# Shaping an antibody against a rice acyl-CoA-binding domain

The surface this antibody covers combines a loop bearing isoleucine, phenylalanine and arginine with helices that present glutamine, asparagine and more arginines. It belongs to the ACB domain of acyl-CoA-binding domain-containing protein 3 from Oryza sativa subsp. japonica.

Target sequence: LQEDFEEYAEKVKTLPESTSNEDKLILYGLYKQATVGDVNTSRPGIFAQRDRAKWDAWKAVEGKSKEEAMSDYITKVKQLQEEAAA

Starting antibody Fv: VH: QVQLVQSGAEVKKPGASVKVSCKAFGYTFTDAYYHWVRQAPGQGLEWVGWIDAKSGKTNYAQKFQGRVTMTRDTSISTAYMELSRLRSDDTAVYYCARQDEYNNDNIIWGQGTMVTVSS VL: DIQMTQSPSSVSASVGDRVTIACRASESIGTNVNWYQQRPGKAPQLLIYAADLLKSGVPSRFSGSGSGTDFTLTINSLQPEDFATYYCQQLSPSLVTFGGGTKLEIK

Computed backbone of the complex, before any changes:
Amino acid sequence: LQEDFEEYAEKVKTLPESTSNEDKLILYGLYKQATVGDVNTSRPGIFAQRDRAKWDAWKAVEGKSKEEAMSDYITKVKQLQEEAAA
Amino acid sequence: QVQLVQSGAEVKKPGASVKVSCKAFGYTFTDAYYHWVRQAPGQGLEWVGWIDAKSGKTNYAQKFQGRVTMTRDTSISTAYMELSRLRSDDTAVYYCARQDEYNNDNIIWGQGTMVTVSS
Amino acid sequence: DIQMTQSPSSVSASVGDRVTIACRASESIGTNVNWYQQRPGKAPQLLIYAADLLKSGVPSRFSGSGSGTDFTLTINSLQPEDFATYYCQQLSPSLVTFGGGTKLEIK
Repeated sequence: LQEDFEEYAEKVKTLPESTSNEDKLILYGLYKQATVGDVNTSRPGIFAQRDRAKWDAWKAVEGKSKEEAMSDYITKVKQLQEEAAA
Repeated sequence: QVQLVQSGAEVKKPGASVKVSCKAFGYTFTDAYYHWVRQAPGQGLEWVGWIDAKSGKTNYAQKFQGRVTMTRDTSISTAYMELSRLRSDDTAVYYCARQDEYNNDNIIWGQGTMVTVSS
Repeated sequence: DIQMTQSPSSVSASVGDRVTIACRASESIGTNVNWYQQRPGKAPQLLIYAADLLKSGVPSRFSGSGSGTDFTLTINSLQPEDFATYYCQQLSPSLVTFGGGTKLEIK
């Protein structure tokens, strides 16, 4: 699982620039959950827009095990690769 | 879904004051910052200031400090901007814009209020 | 105070074209830039926040990029409804500054 996760973390770089910001944030949140675990910082303030969006994406997957987050990350990258090939 | 409805057009003489209202329709009036932004005819957008609807705290652009007052009445879900000592270059459409406190992609604008200052 | 210099002031383009609009801040502002679309006679509408995050419901042909002082809005494959004026905005608690706007007109 760890090796597959690392493989797909590299493959994410091949997704087209047209990949939605929503999907990029989902991947970011899953990546943080897989590598760090549950969110461990305070929510950034309203005017820190980008940091807040990233934190919210990480918070949204709070409670997933690192293994679940790795699996969900791989699945999401595969989904996006299939959408890009269509 | 929040909707912002502003008060009607105003015609004023130099030296007068104007108070524009912005009523929010929805149940989350106090969970937002209300910005005021003006646009002179044929010109770009210029920020006037914001009010935090929950606390009543305000912040004004330096250009308007001393001439603008922003208030709100939470009981009727309404934000206000009052601009005093009007001059002809204050002629503009005045917009309110609601910046949602919790969702940064949720910025909603009122329809605008034309304020004309002429002698 | 922070100035936002937007260029070009106008651009003429055809449906299907790719258009890029630039915005430069007078000092580093990280990624605290929003982009707005304003159709004639209408209030502005948010397109992009935090330099490159697309507002929910905005078509994917819109994208933003940049950090620090240099920011861009790109529209791929222009549609008839995209002919409008576009504004960048720096956003902080103490100061909000708009660029001068870019009018996008049909060629």

All structures and binding outcomes here are computational estimates, and none has been measured. Residues are numbered sequentially along each chain, without a standard antibody scheme. Each mutant is made from, and compared with, the best design so far, called the incumbent.

## 1. Light-chain L54P

Q: What does light-chain L54P do in CDR-L2?

A: The calculation sees little difference, so the starting design stays. Neither leucine nor proline keeps a contact with the target here, which may explain the tolerance despite some shifts among other light-chain contacts.

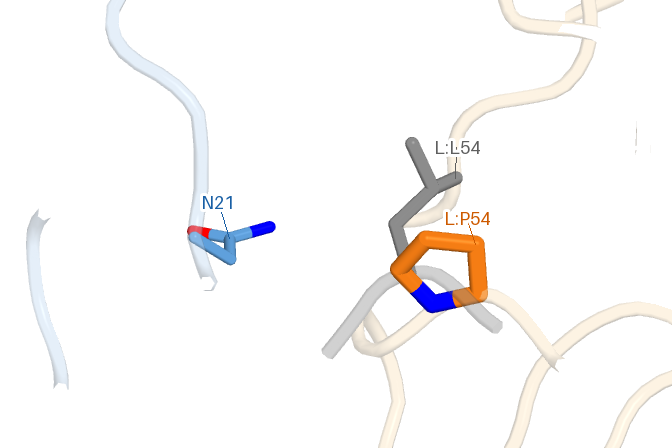
Light-chain L54P is shown with the old side chain in gray, the new one in orange and target Asn21 in blue. In every panel, a dashed line is a polar contact in that particular model; a bond that most other predictions lack is treated as absent in the text.

## 2. Heavy-chain Q99H

Q: How does heavy-chain Q99H fare at the start of CDR-H3?

A: It is predicted to bind about as well as the incumbent and is not kept. Glutamine and histidine both rest against target Ile46, so the ring appears to do the amide's job.

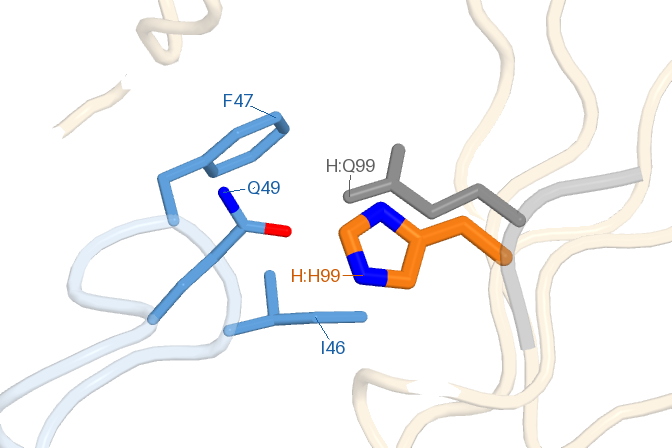
Heavy-chain Q99H is shown with target Ile46, Phe47 and Gln49.

## 3. Heavy-chain Y102E

Q: What happens when heavy-chain Y102E trades an aromatic ring for an acid in CDR-H3?

A: The mutant is predicted to bind better and becomes the incumbent. The position keeps its backbone hydrogen bond to target Arg43, and glutamate adds a salt bridge to the same residue. Negative charge probably suits this arginine-rich patch.

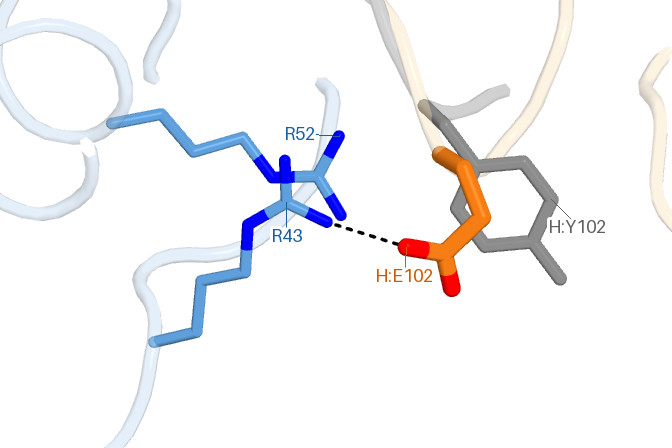
Heavy-chain Y102E appears with target Arg43 and Arg52.

## 4. Heavy-chain E101D with light-chain V33L/N34L/P93E

Q: What comes of combining heavy-chain E101D with light-chain V33L/N34L/P93E?

A: The calculation strongly disfavors the set. Heavy-chain Asp101 gains a salt bridge to target Arg52, while heavy-chain Glu102 loses its bridge to target Arg43. In the light chain, Leu33 has no stable contact, Leu34 replaces a hydrogen bond to target Gln49 with packing, and Glu93 gives up proline's contact with target Phe47. No single substitution can be blamed.

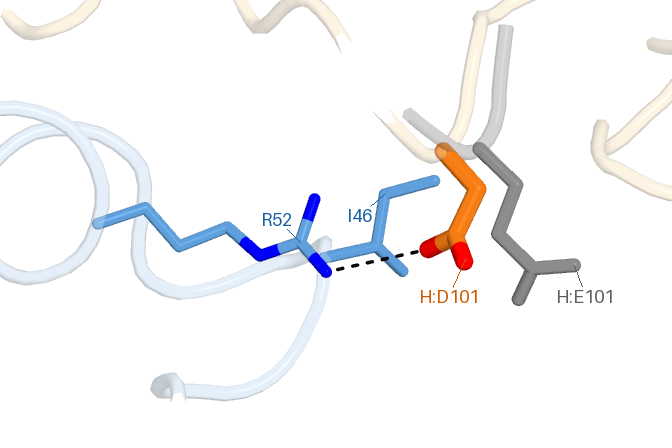
Heavy-chain E101D is drawn with target Ile46 and Arg52.

## 5. Light-chain T31S

Q: Does light-chain T31S, which removes a methyl group in CDR-L1, matter?

A: Predicted binding is essentially unchanged, and the incumbent stays. Like threonine, serine lies against target Arg50 and hydrogen-bonds to it, suggesting that the methyl is dispensable.

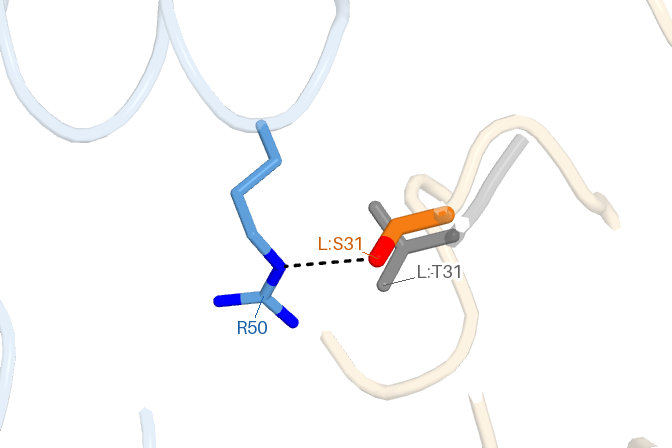
Light-chain T31S is shown with target Arg50.

## 6. Heavy-chain E101D

Q: What does heavy-chain E101D do by itself?

A: It comes out level in the calculation and is set aside. The shorter CDR-H3 acid adds a salt bridge to target Arg52 and a backbone hydrogen bond to target Arg43. However, heavy-chain Glu102 loses its salt bridge and heavy-chain Asn104 changes hydrogen-bond partners, so gains and losses may cancel.

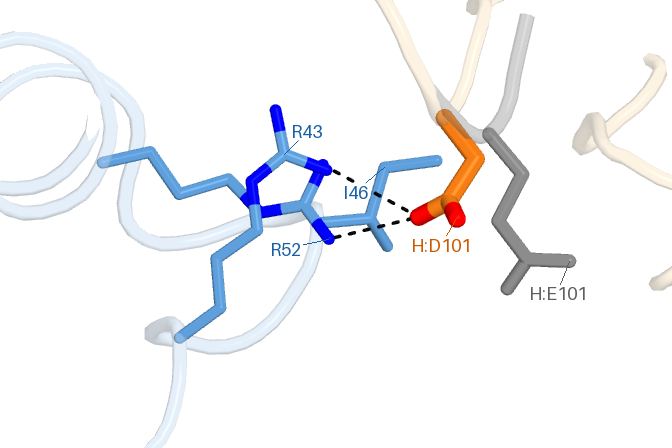
Heavy-chain E101D appears with target Arg43, Ile46 and Arg52.

## 7. Light-chain N32H

Q: How does the design respond to light-chain N32H in CDR-L1?

A: It is predicted to bind worse. Asparagine only grazes the target, whereas histidine hydrogen-bonds to the backbone of target Phe47 and meets target Ala48. Yet heavy-chain Asn104 and light-chain Asn34 lose hydrogen bonds to the target. The larger ring may make its contacts at their expense.

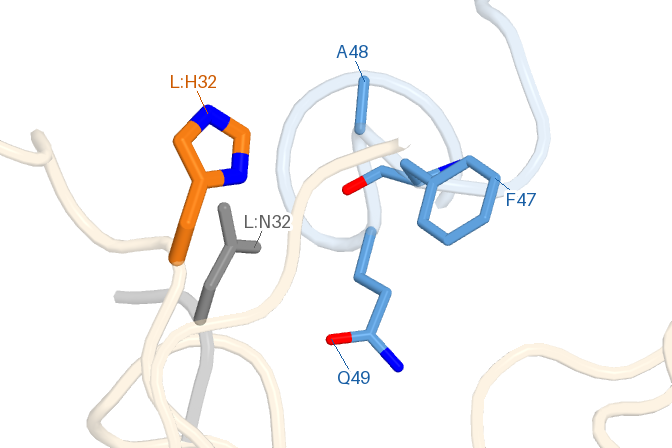
Light-chain N32H is drawn with target Phe47, Ala48 and Gln49.

## 8. Heavy-chain A32G/N104S/N106E with light-chain L91Y

Q: Where does heavy-chain A32G/N104S/N106E with light-chain L91Y lead?

A: This mutant is predicted to bind far worse. Heavy-chain positions 32 and 106 make no lasting contact before or after, and heavy-chain Ser104 lacks asparagine's hydrogen bond to target Arg52. Light-chain Tyr91 gains a hydrogen bond to target Gln49 as light-chain Asn34 loses its own. Crowding by tyrosine is possible, but the effects cannot be separated.

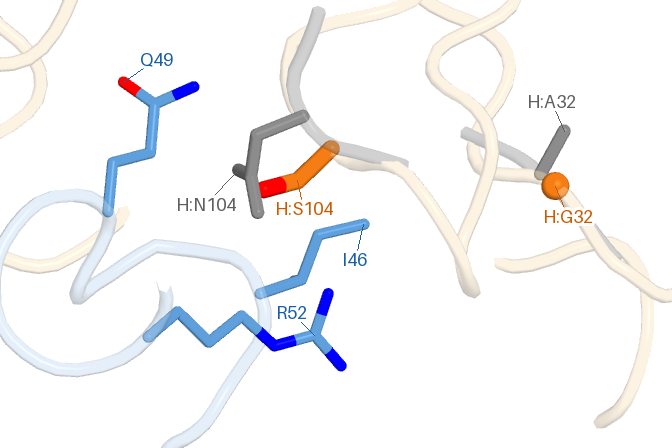
Heavy-chain A32G/N104S is shown with target Ile46, Gln49 and Arg52.

## 9. Light-chain P93E

Q: What about light-chain P93E alone, in CDR-L3?

A: The calculation disfavors it. Proline sits against target Phe47, while glutamate finds no steady partner in this model. Contacts also shift in CDR-H3, where heavy-chain Glu102 loses its salt bridge, so the cost may depend on how the surrounding loops settle.

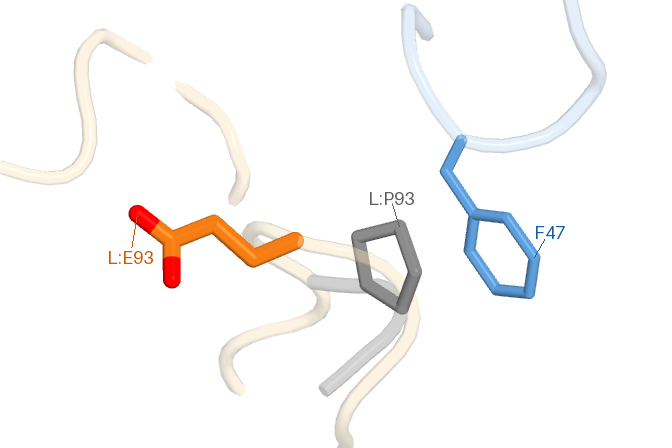
Light-chain P93E appears with target Phe47.

## 10. Heavy-chain E101D/N106S with light-chain S92D/P93E

Q: What comes of joining heavy-chain E101D/N106S to light-chain S92D/P93E?

A: The combination is favored by the calculation, and all four substitutions pass into the new incumbent. Heavy-chain Asp101 trades packing against target Ile46 for a salt bridge to target Arg52 and a backbone hydrogen bond to target Arg43, though heavy-chain Glu102 loses its bridge. Light-chain Glu93 now lies against target Phe47, which light-chain position 92 still only brushes. Heavy-chain position 106 remains without a stable contact.

Alone, E101D is neutral and P93E is disfavored, so either the other substitutions help or the set works jointly. The contacts do not settle which.

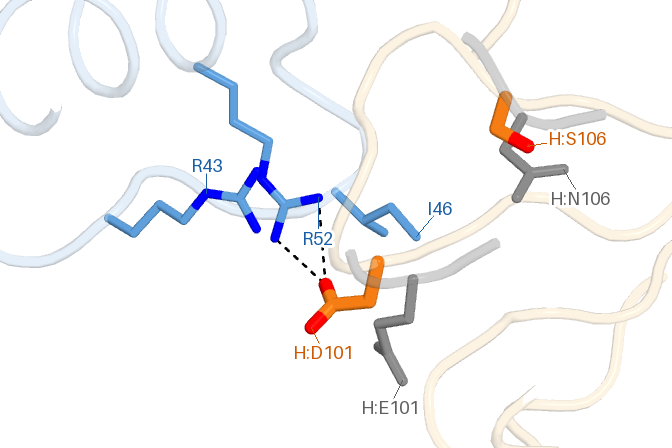
Heavy-chain E101D/N106S is drawn with target Arg43, Ile46 and Arg52.

## 11. Heavy-chain D101E

Q: What if heavy-chain D101E now restores the longer acid?

A: The reversal is predicted to bind worse, so aspartate earns its place in this background. Glutamate keeps the same arginine contacts and even reaches target Ile46, but heavy-chain Gln99 and Asn104 lose hydrogen bonds to the target backbone. The extra methylene may alter how the loop sits.

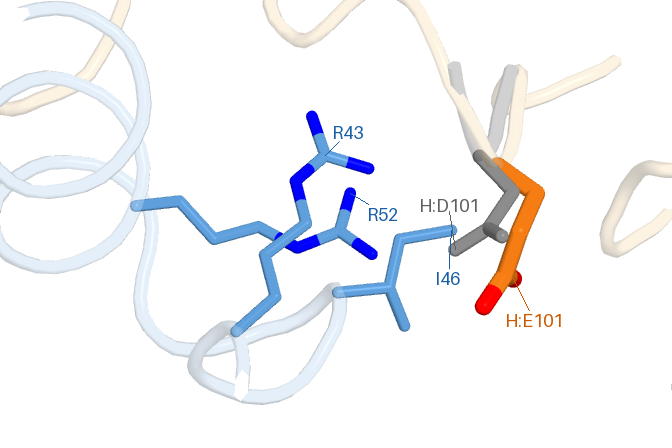
Heavy-chain D101E is shown with target Arg43, Ile46 and Arg52.

## 12. Heavy-chain E102L

Q: How does heavy-chain E102L, from acidic to hydrophobic, compare?

A: It is disfavored by the calculation. Both residues hydrogen-bond through their backbone to target Arg43, and the incumbent has no salt bridge here to lose. Longer-range attraction to the arginines could explain why glutamate outdoes both leucine and tyrosine. Light-chain Thr31 also loses its packing against target Arg50.

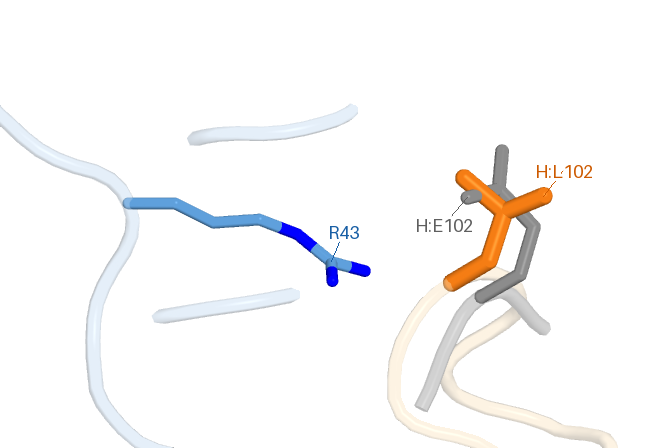
Heavy-chain E102L appears with target Arg43.

## 13. Light-chain N34L

Q: What does light-chain N34L do alone, at the end of CDR-L1?

A: The prediction hardly moves, and asparagine stays. Leucine packs against target Gln49, which asparagine only skims in this incumbent, but the closer contact brings no evident benefit.

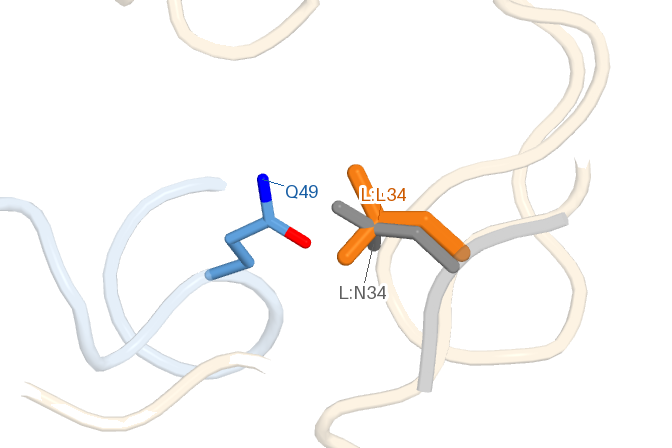
Light-chain N34L is drawn with target Gln49.

## 14. Light-chain N34H

Q: And light-chain N34H at the same position?

A: Histidine is predicted to bind far worse. It too meets target Gln49, but light-chain Tyr49 and Leu91 both lose their packing against that residue. Since leucine is tolerated, the rigid, polar ring may be a poor fit among these neighbors.

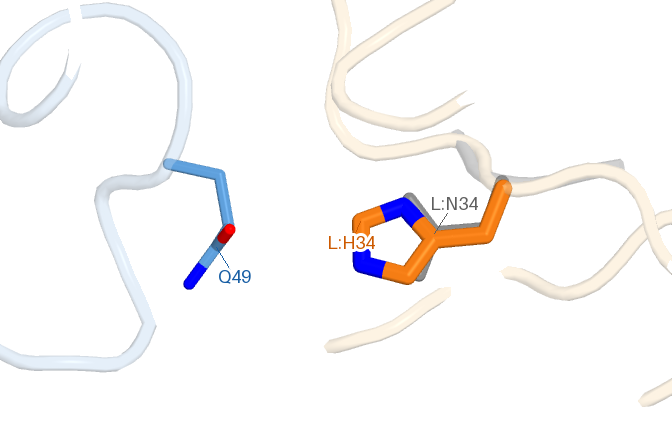
Light-chain N34H is shown with target Gln49.

## 15. Heavy-chain D101E/N104G with light-chain N32K/E93P

Q: How does heavy-chain D101E/N104G fare alongside light-chain N32K/E93P?

A: The calculation disfavors it by a wide margin. Heavy-chain Gly104 loses asparagine's hydrogen bond to the backbone of target Gln49 and its packing against target Arg52. Light-chain Pro93 fails to hold target Phe47, and light-chain Lys32 makes only glancing contact. D101E is already costly alone, but the shares of the others are unknown.

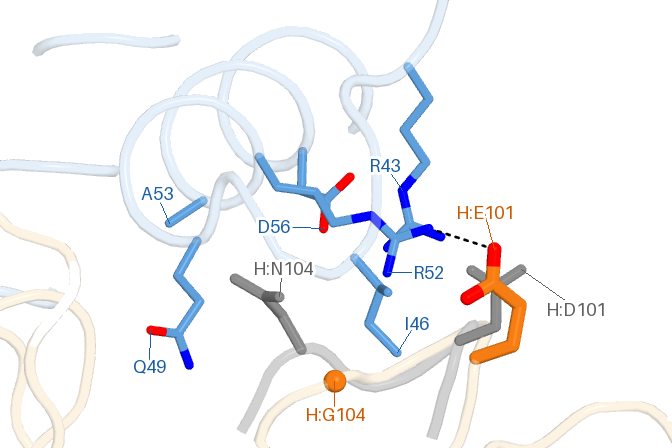
Heavy-chain D101E/N104G appears with target residues including Arg43, Ile46, Gln49 and Arg52.

## 16. Heavy-chain Q99H

Q: What does heavy-chain Q99H do in the present background?

A: It is predicted to bind slightly better, and this mutant becomes the incumbent. Histidine stays against target Ile46 while giving up glutamine's hydrogen bond to that residue's backbone. The contacts do not explain the small gain, and the earlier neutral result suggests that it depends on context.

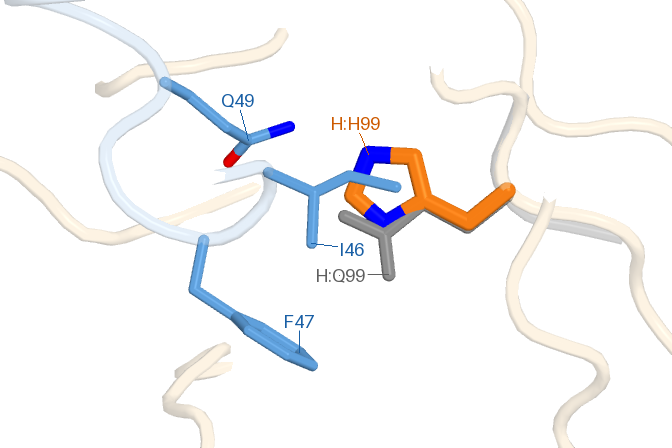
Heavy-chain Q99H is drawn with target Ile46, Phe47 and Gln49.

## 17. Heavy-chain N104S

Q: Does heavy-chain N104S, alone in CDR-H3, change the picture?

A: The calculation rates it about even, so the incumbent remains. Asparagine bonds to the backbone of target Gln49 and leans on target Arg52, while serine hydrogen-bonds to that arginine instead. One small polar residue seems able to stand in for another.

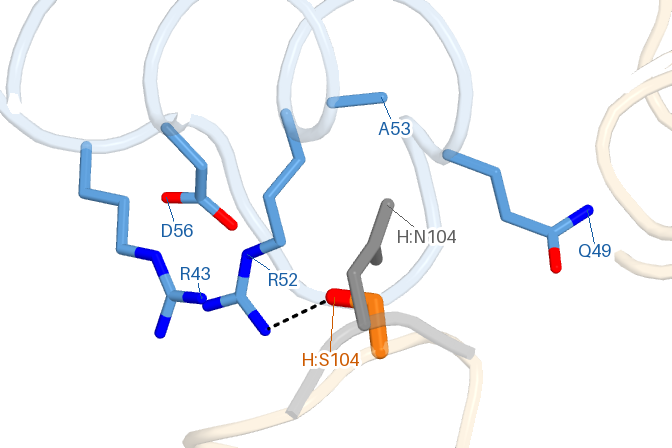
Heavy-chain N104S is shown with target residues including Gln49 and Arg52.

## 18. Light-chain Y49Q

Q: What follows from the framework substitution light-chain Y49Q?

A: It is probably disfavored, though the prediction is uncertain. The new glutamine keeps tyrosine's contact with target Gln49 and adds a hydrogen bond. Elsewhere, heavy-chain Asn104 loses its hold on target Gln49 and Arg52, and light-chain Thr31 stops packing against target Arg50. These losses may outweigh new CDR-H3 contacts with target Arg43.

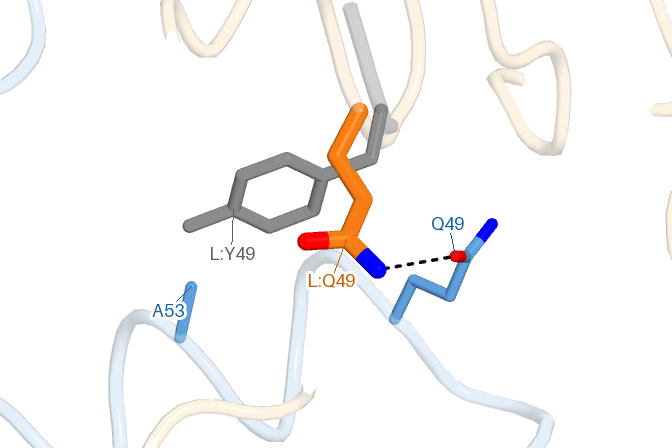
Light-chain Y49Q appears with target Gln49 and Ala53.

## 19. Heavy-chain H99K/D101E/I107F with light-chain T31D

Q: What happens with heavy-chain H99K/D101E/I107F plus light-chain T31D?

A: The mutant is predicted to bind far worse. Heavy-chain Lys99 still meets target Ile46, and heavy-chain Phe107 has no stable contact. New salt bridges join heavy-chain Glu101 to target Arg43 and light-chain Asp31 to target Arg50, but heavy-chain Trp50 leaves target Phe47, and heavy-chain Glu102 and Asn104 lose hydrogen bonds. Added charge pairs apparently cannot offset the altered fit, whichever substitutions cause it.

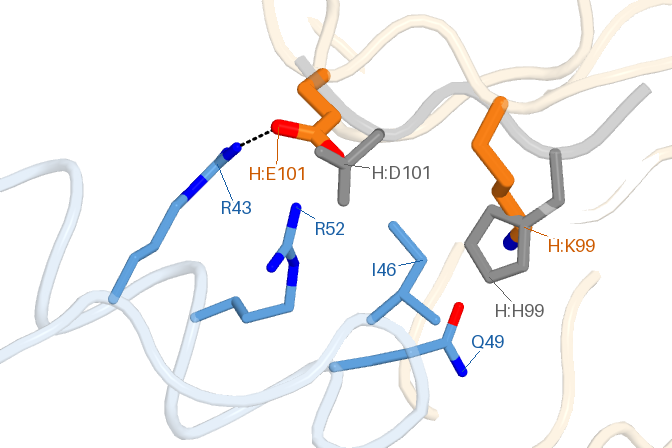
Heavy-chain H99K/D101E is drawn with target Arg43, Ile46, Gln49 and Arg52.

## What this target wants from a binder

The best design overall is mutant 16, carrying heavy-chain Q99H/E101D/Y102E/N106S and light-chain S92D/P93E. It is predicted to bind far better than the start, with moderate confidence in the modelled interface.

Final sequence: VH: QVQLVQSGAEVKKPGASVKVSCKAFGYTFTDAYYHWVRQAPGQGLEWVGWIDAKSGKTNYAQKFQGRVTMTRDTSISTAYMELSRLRSDDTAVYYCARHDDENNDSIIWGQGTMVTVSS VL: DIQMTQSPSSVSASVGDRVTIACRASESIGTNVNWYQQRPGKAPQLLIYAADLLKSGVPSRFSGSGSGTDFTLTINSLQPEDFATYYCQQLDESLVTFGGGTKLEIK

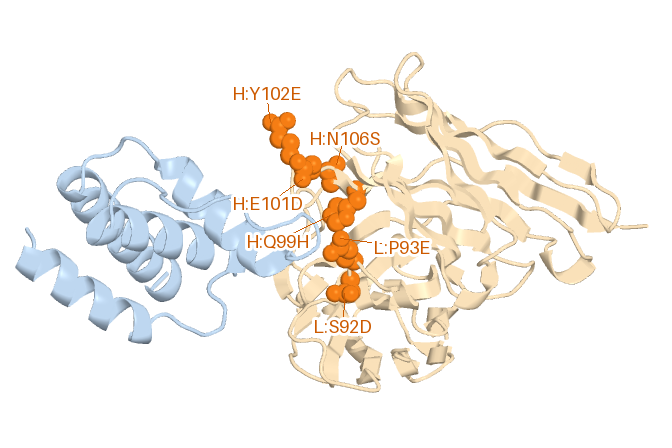
The whole final complex shows the target in pale blue and the binder in pale orange, with side chains that differ from the start as orange spheres.

The predictions favor a design that covers the target's hydrophobic loop. Heavy-chain Tyr33 and His99 meet target Ile46, while heavy-chain Tyr33 and Trp50 join light-chain Leu91 and Glu93 around target Phe47. The tyrosine and tryptophan are never varied, so their importance is inferred from contacts. Light-chain Glu93 is favored only as part of a combination.

Near target Arg43 and Arg52, the calculation prefers an acidic CDR-H3: glutamate at heavy-chain 102 and, in the final setting, aspartate at 101. Either asparagine or serine serves at heavy-chain 104. Target Arg50 pairs with light-chain Asp52 and accepts threonine or serine at light-chain 31, while light-chain Tyr49, Ala50 and Leu91 surround target Gln49.

The predictions argue against histidine at light-chain 32 or 34, leucine or tyrosine at heavy-chain 102, and probably glutamine at light-chain 49. They also favor judging each substitution in its current background, because a new hydrogen bond or salt bridge can come with losses elsewhere in the interface.